Q: The target is a bacterial nucleotidyltransferase domain-containing protein, and the binder is a nanobody, with each chain numbered sequentially.

Target: MLTGSDQKLILELKRRVQKAAGDRLQSLVAYGSRAWGGAGPDSDLDVAAIIQGLTPELETALQEAAYQVMWDHDFSPLISLKVFDAKNFAAFQEQGFSFYRKVAREGISL

Starting nanobody: QVQLVESGGGLVQVGGSLRLSCVVSGSDFSKAAVGWYRQAPGKRREMVADIQSYGDTKYAGSVKGRFTISRDNAKKTSYLQMNNVKPEDTGVYYCRLFSNGFYWGQGTQVTVSS

Predicted structure:
């Protein structure tokens, strides 16, 4: 379950990711135990960023954004940001790979 | 392939000192941030200290004033100096590298004995 403190951290994450990615940000999705329940207070916040035209430089910028959010929040919780190219994500979802399908179907849009 | 190898763990008496090392390969260490985390049995992993590439540091309140994180970019190594150790410092210590993503070491055991 995303808590009130998770939502404050998520708003900051979204702000920094949006600034770095601009129009390339297709979606930002929480998944895993904090999103779907069963998480303890020290569980990671699992986030997927789906990016149109992903480059190594943009991926670095997005990971730096997540790191800075963690720094500002004393690394509690940790953020596990996975960054995907939108075409690749769609292709793996179409091929039926369970992770991609579950994130797309059951993830919490941020 | 990025690899992180922790060393320096072991048995240390209460009030004693221990220095952990994390040697990193396969990344541009000088631009990376390094963190140290620990996990005691039955507890969740917690942050101990973090050092940014340009030297700024943060510490968990429970270790501030006793532990010091440092880095040596020439040796691609981060150190965690643990002074005045307490029983609650017992656990597996992991280093974590932030360099275009997060990479974790396998951990080194620290056991504080009375």
């Amino acid at each position: 379950m995303l808590t009130g403190s998770d939502q404050k951290l998520i708003l900051e994450l979204k702000r920094r990711v949006q600034k770095a990615a601009g129009d390339r940000l297709q979606s930002l999705v929480a998944y895993g135990s904090r999103a779907w329940g069963g998480a303890g207070p020290d569980s990671d916040l699992d986030v997927a960023a789906i990016i149109q035209g992903l480059t190594p430089e943009l991926e670095t910028a997005l990971q730096e954004a997540a790191y800075q959010v963690m720094w500002d929040h004393d690394f509690s919780p940790l953020i596990s940001l996975k960054v995907f190219d939108a075409k690749n994500f769609a292709a793996f979802q179409e091929q039926g790979f369970s992770f991609y399908r579950k994130v797309a179907r059951e993830g919490i849009s941020l | 392939q990025v690899q992180l190898v922790e060393s320096g763990g072991g048995l240390v008496q209460v009030g004693g000192s221990l220095r952990l090392s994390c040697v990193v390969s396969g990344s541009d260490f000088s631009k990376a941030a390094v963190g140290w985390y620990r996990q005691a049995p039955g507890k969740r992993r917690e942050m101990v200290a973090d050092i940014q590439s340009y030297g700024d540091t943060k510490y968990a309140g429970s270790v501030k004033g006793r532990f010091t994180i440092s880095r040596d970019n020439a040796k691609k190594t981060s150190y965690l100096q643990m002074n005045n150790v307490k029983p609650e410092d017992t656990g597996v210590y992991y280093c974590r590298l932030f360099s275009n993503g997060f990479y974790w070491g396998q951990g080194t055991q620290v056991t504080v004995s009375s």

A: All structures and binding effects here are computed predictions, and none has been measured.

Q: The first trial mutates the nanobody's Asp50 to Ser, in CDR2. What happens?

A: The mutation is predicted to weaken binding. Asp50 hydrogen-bonds to the target's Tyr67 and lies against Trp71 and Phe75. With serine, no reliable binding arrangement emerges, perhaps because it is too short to keep that bond. The starting design remains the baseline.

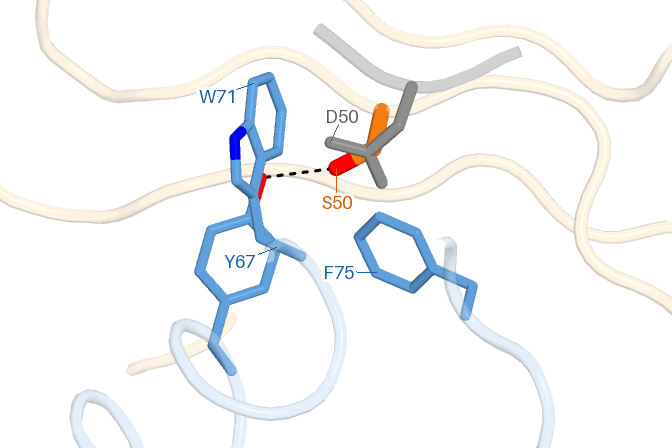
Asp50 to Ser beside target Tyr67, Trp71 and Phe75, with the old side chain gray, the new one orange and target residues blue. Here and below, any dashes link polar atoms that lie close in one sampled model; the description keeps to bonds found in a majority of the models.

Q: What about Asn100 to Lys, in the binder's CDR3?

A: Predicted affinity is essentially unchanged. Asn100 rests against Thr60 on a target helix, while lysine only grazes Thr60 and Gln63. The position seems to contribute little in this design, and the baseline keeps asparagine.

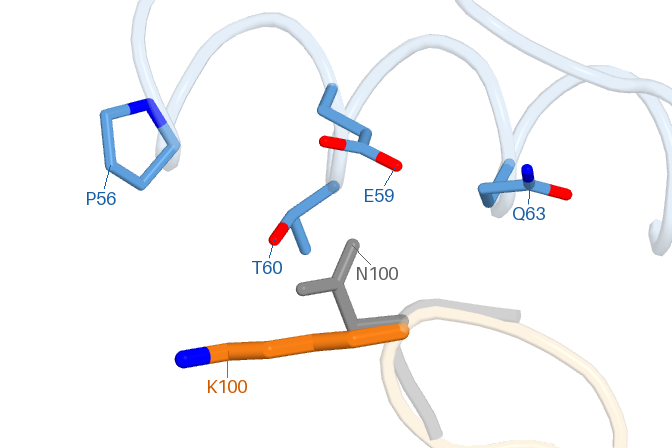
Asn100 to Lys, with target Glu59, Thr60 and Gln63.

Q: And the binder's Asp50 to Phe?

A: Predicted affinity falls sharply, and again the complex cannot be placed with confidence. A ring might seem suited to the target's aromatic residues, but it cannot replace aspartate's hydrogen bond to Tyr67 and may crowd the site.

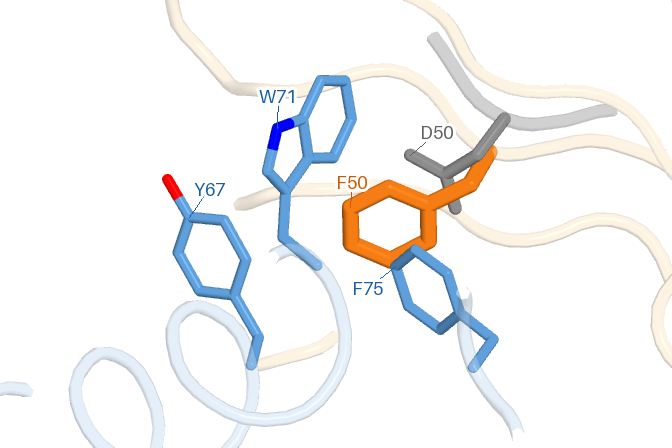
Asp50 to Phe, with target Tyr67, Trp71 and Phe75.

Q: How does Lys58 to Trp fare, also in CDR2?

A: It is predicted to diminish binding. Lys58 lies along the target's Trp71, hydrogen-bonds to its backbone and forms a salt bridge with Asp74. The mutant's placement is uncertain, but losing the positive charge is a plausible cause.

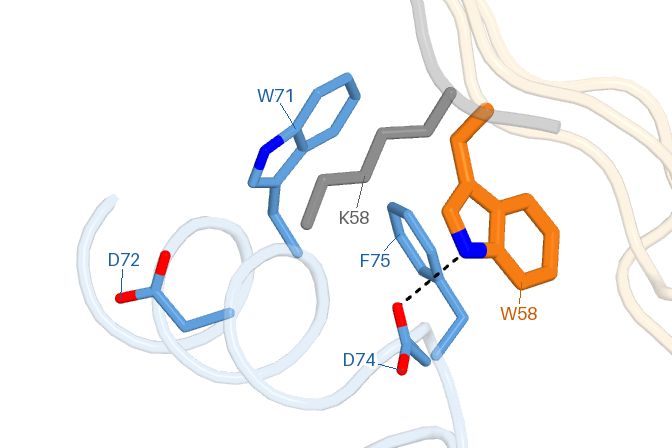
Lys58 to Trp, with target Trp71, Asp74 and Phe75.

Q: What does Gln52 to Ser do in the same loop?

A: It is predicted to strengthen binding. Glutamine touches the target's Tyr67 and Trp71, whereas serine touches only Tyr67. Elsewhere, the binder's Phe98 gains contact with target Met70, and its Phe102 with Ile79, so the smaller residue may let the nanobody settle closer. Ser52 joins the baseline.

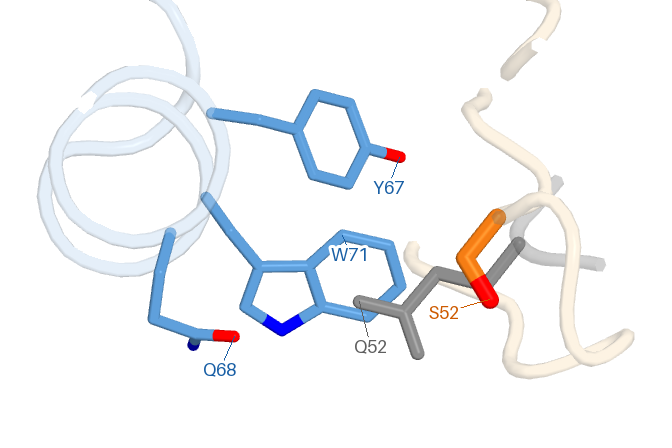
Gln52 to Ser, with target Tyr67, Gln68 and Trp71.

Q: What follows from Phe98 to Gln, in CDR3?

A: Predicted affinity rises. Phenylalanine sits against Gln63, Tyr67 and Met70 on the target helix. Glutamine keeps the Tyr67 contact and hydrogen-bonds to the backbone of Gln63. Hydrogen bonds also appear from the binder's Ser52 backbone to Tyr67, Tyr54 to Glu64, and Asn100 to Gln63. A slimmer, polar side chain apparently suits this helix face, and Gln98 is carried forward.

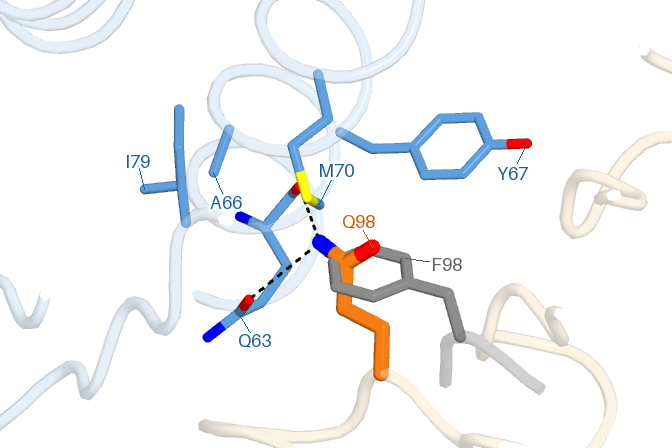
Phe98 to Gln, with target Gln63, Tyr67 and Met70.

Q: On that baseline, what about the binder's Asn100 to Arg?

A: This is predicted to weaken binding. Asn100 now touches the target's Glu59 and hydrogen-bonds to Gln63 and the Val83 backbone. Arginine keeps only the Glu59 contact, and the new bonds from binder residues 52, 54 and 98 vanish. Lysine was probably tolerated earlier because asparagine had no such bonds to lose.

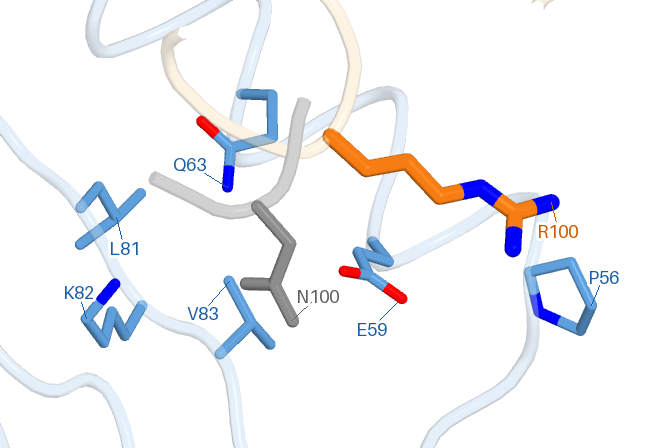
Asn100 to Arg, with target Glu59, Gln63 and Val83.

Q: What is the effect of Phe102 to Leu, further along CDR3?

A: It is predicted to boost binding. Phenylalanine touches the target's Asp44, Met70, Leu78, Ile79 and Ser80. Leucine keeps to the stretch from Leu78 to Ser80 and adds a hydrogen bond from its backbone to Ser80, while the binder's Gln98 picks up Met70. Less bulk probably lets the loop approach the target strand. Leu102 enters the baseline.

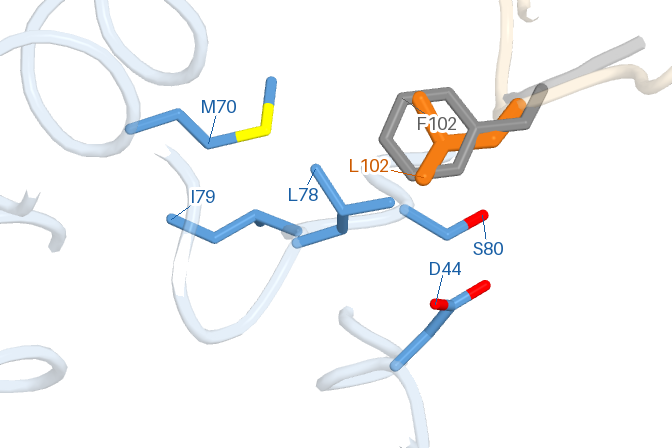
Phe102 to Leu, with target Asp44, Met70, Leu78, Ile79 and Ser80.

Q: Suppose that Leu102 becomes Tyr?

A: Predicted affinity falls steeply. Tyrosine still touches the target's Ser80, but the backbone hydrogen bond and the contacts with Leu78 and Ile79 are gone. Its large, polar-tipped ring seems a poor fit for this hydrophobic spot.

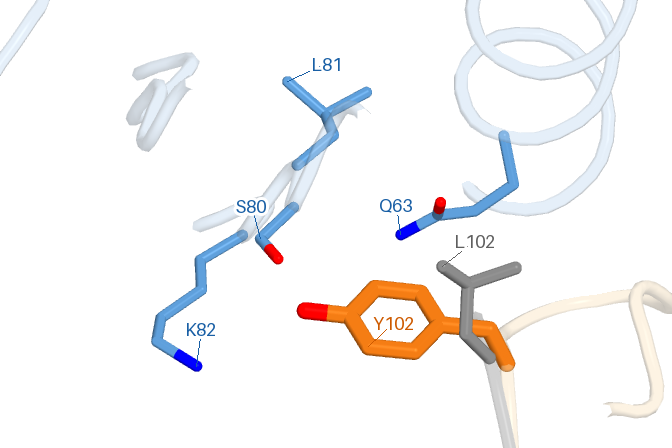
Leu102 to Tyr, with the old binder laid onto the new pose, beside target Ser80, Leu81 and Lys82.

Q: How about the binder's Asn100 to Gln?

A: It is predicted to weaken binding greatly. Glutamine rests against the target's Glu59 instead of bonding to Gln63 and Val83. The binder also loses the backbone bonds from Gly101 to target Leu81 and from Leu102 to Ser80. The amide is the same, so its extra reach probably pushes the loop off the strand.

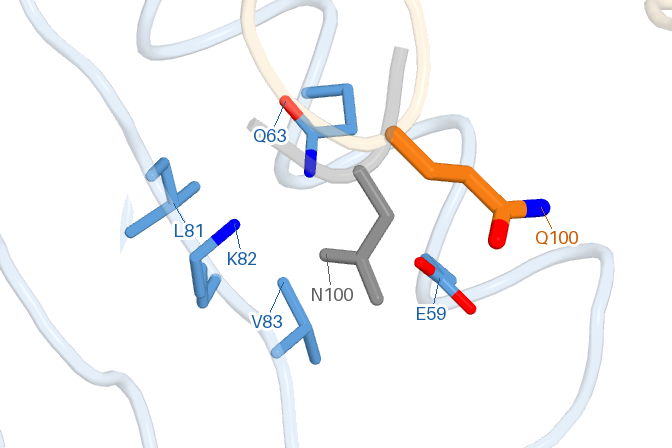
Asn100 to Gln, with target Glu59, Gln63, Leu81 and Val83.

Q: And Leu102 to Val in the binder?

A: Predicted affinity drops a long way. Valine keeps the backbone bond to the target's Ser80 but seems too short to reach Leu78 and Ile79. The binder's Asn100 gains a hydrogen bond to Glu59, yet its Gln98 loses hold of Gln63 and Tyr67, and its Asp56 leaves Trp71.

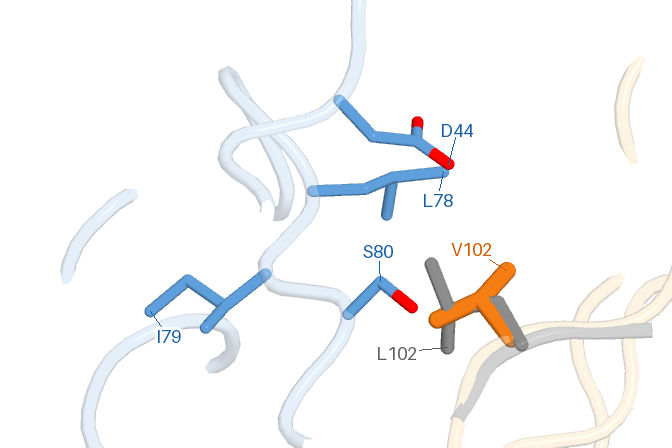
Leu102 to Val, with target Leu78, Ile79 and Ser80.

Q: What happens with Arg96 to Ile, at the base of CDR3?

A: The mutation is predicted to diminish binding. Arginine lies against the target's Leu78, which the shorter isoleucine only brushes. The binder's Tyr37 gains a hydrogen bond to the Phe75 backbone and its Leu102 meets Asp44, but Gln98 loses its Gln63 bond and Met70 contact. Reach may matter more here than hydrophobicity.

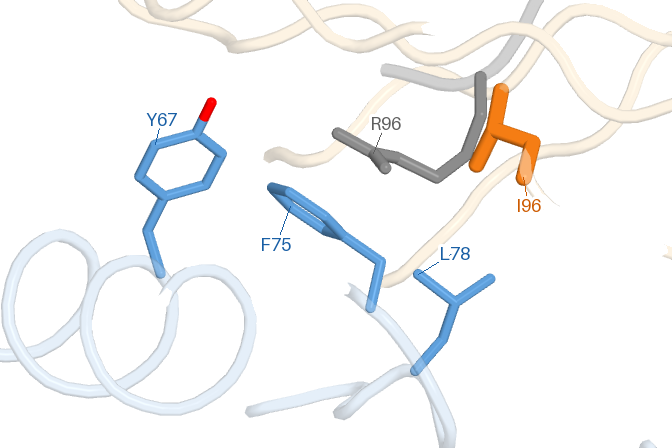
Arg96 to Ile, with target Tyr67, Phe75 and Leu78.

Q: What does the binder's Asn100 to Ser do?

A: Predicted affinity falls heavily. Serine bonds to the target's Gln63 through its own backbone and misses Val83. The bonds from binder Tyr54 to Glu64, Gln98 to Gln63 and Gly101 to Leu81 disappear too. Asparagine seems to have the length needed to bridge helix and strand.

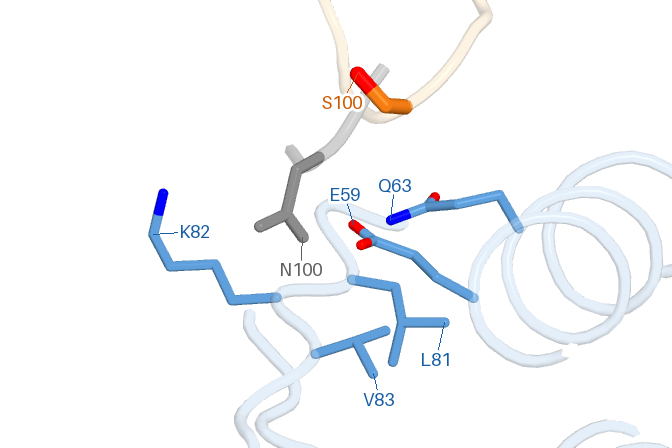
Asn100 to Ser, with target Gln63, Leu81 and Val83.

Q: How does Tyr54 to Asn fare, in CDR2?

A: Predicted binding stays about level. Tyrosine touches and hydrogen-bonds to the target's Glu64, while asparagine makes no lasting contact. That bond therefore looks dispensable, though the baseline retains tyrosine.

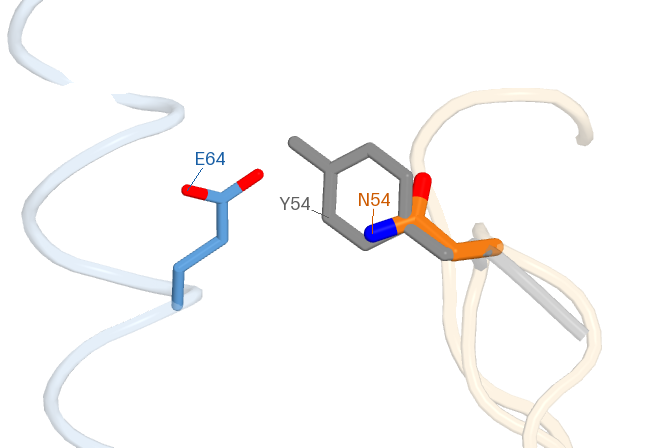
Tyr54 to Asn, with target Glu64.

Q: And nearby Asp56 to Trp?

A: Predicted affinity hardly moves. Both side chains lie against the target's Trp71, and the larger ring finds no new partner. Asp56 stays.

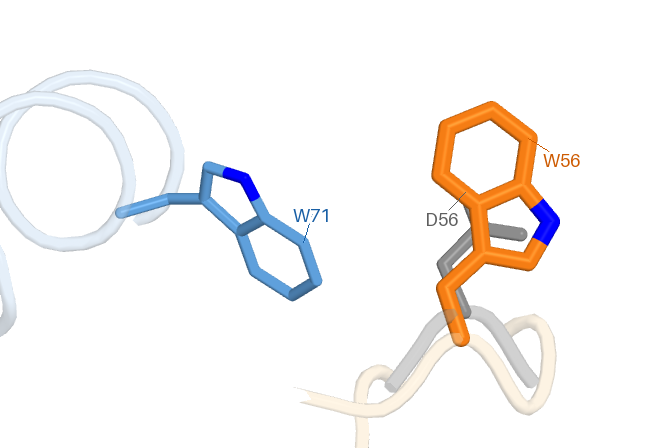
Asp56 to Trp, with target Trp71.

Q: What about Gly101 to Tyr, in CDR3?

A: It is predicted to diminish binding severely. Glycine forms a backbone-to-backbone hydrogen bond with Leu81 on the target strand. Tyrosine loses it and only skims Lys82, and the helix bonds from binder residues 52, 54 and 98 go as well. The close approach may leave no room for a side chain.

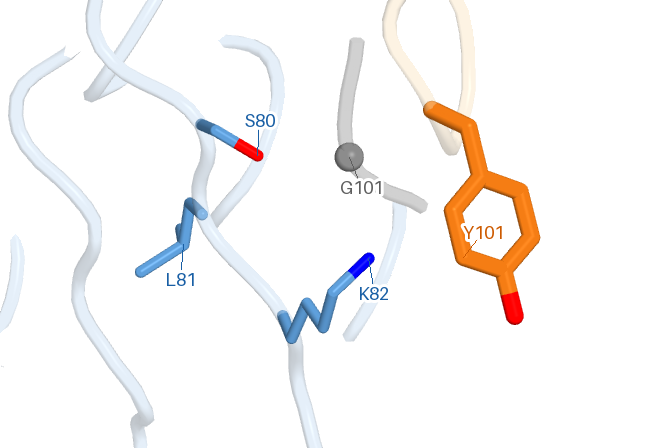
Gly101 to Tyr, with target Ser80, Leu81 and Lys82.

Q: What comes of Ile51 to Val, in CDR2?

A: Predicted binding is much the same. Either residue makes only glancing contact with the target's Tyr67, so trimming the side chain probably matters little. The baseline keeps isoleucine.

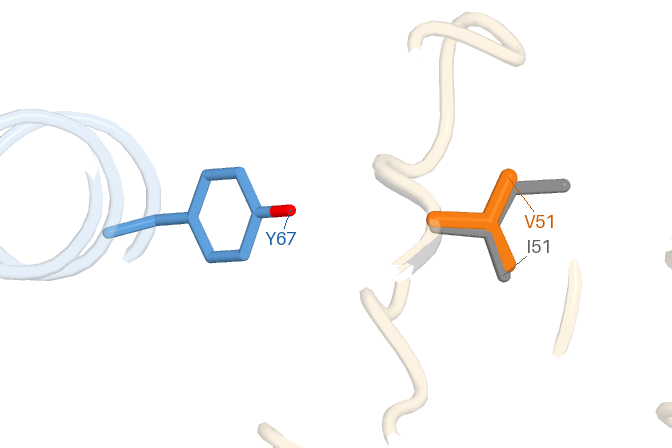
Ile51 to Val, with target Tyr67.

Q: And the binder's Gly101 to Asp?

A: Predicted affinity falls sharply. Aspartate gains a hydrogen bond to the target's Ser80 and a salt bridge with Lys82, and the binder's Asn100 backbone bonds to Gln63. But the Leu81 backbone pairing is lost, along with the same helix bonds as with tyrosine. Even a complementary charge seems unable to make up for glycine's fit.

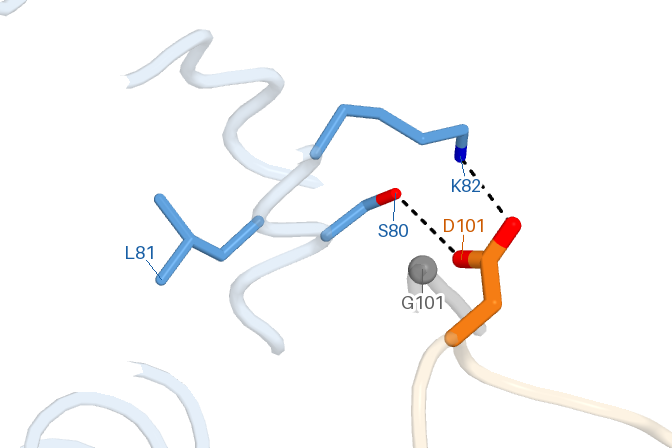
Gly101 to Asp, with target Ser80, Leu81 and Lys82.

Q: Which design is best overall?

A: The baseline carrying Gln52 to Ser, Phe98 to Gln and Phe102 to Leu. It is predicted to bind far more strongly than the starting nanobody, and its interface is modelled with confidence.

Final nanobody: QVQLVESGGGLVQVGGSLRLSCVVSGSDFSKAAVGWYRQAPGKRREMVADISSYGDTKYAGSVKGRFTISRDNAKKTSYLQMNNVKPEDTGVYYCRLQSNGLYWGQGTQVTVSS

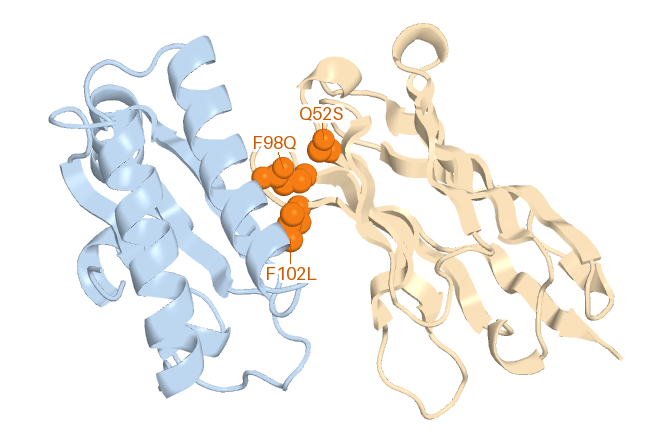
The final complex, with the target pale blue, the binder pale orange and the side chains that differ from the start as orange spheres.

Q: What does this target want from a binder?

A: The predictions favor a compact CDR3 linking the target's helix to its strand. That means glutamine at binder position 98, against Gln63, Tyr67 and Met70, and asparagine at 100, bridging Gln63 and Val83. Glycine at 101 pairs with the Leu81 backbone, leucine at 102 fits against Leu78 to Ser80, and a long arginine at 96 reaches Leu78.

In CDR2, they favor aspartate at 50 and a small serine at 52 for the target's Tyr67, with lysine at 58 for Trp71 and Asp74. Positions 51, 54 and 56 each tolerate the one substitution tried. Framework residues Tyr37 and Trp104 meet Leu78, Met47 meets Phe75, and Arg44 pairs with Asp42, though their importance is untested.

The predictions argue against aromatic rings at binder positions 50, 58, 98 and 102, a side chain at 101, shorter residues at 50, 96 or 102, and changing the length of Asn100 once it bridges helix and strand.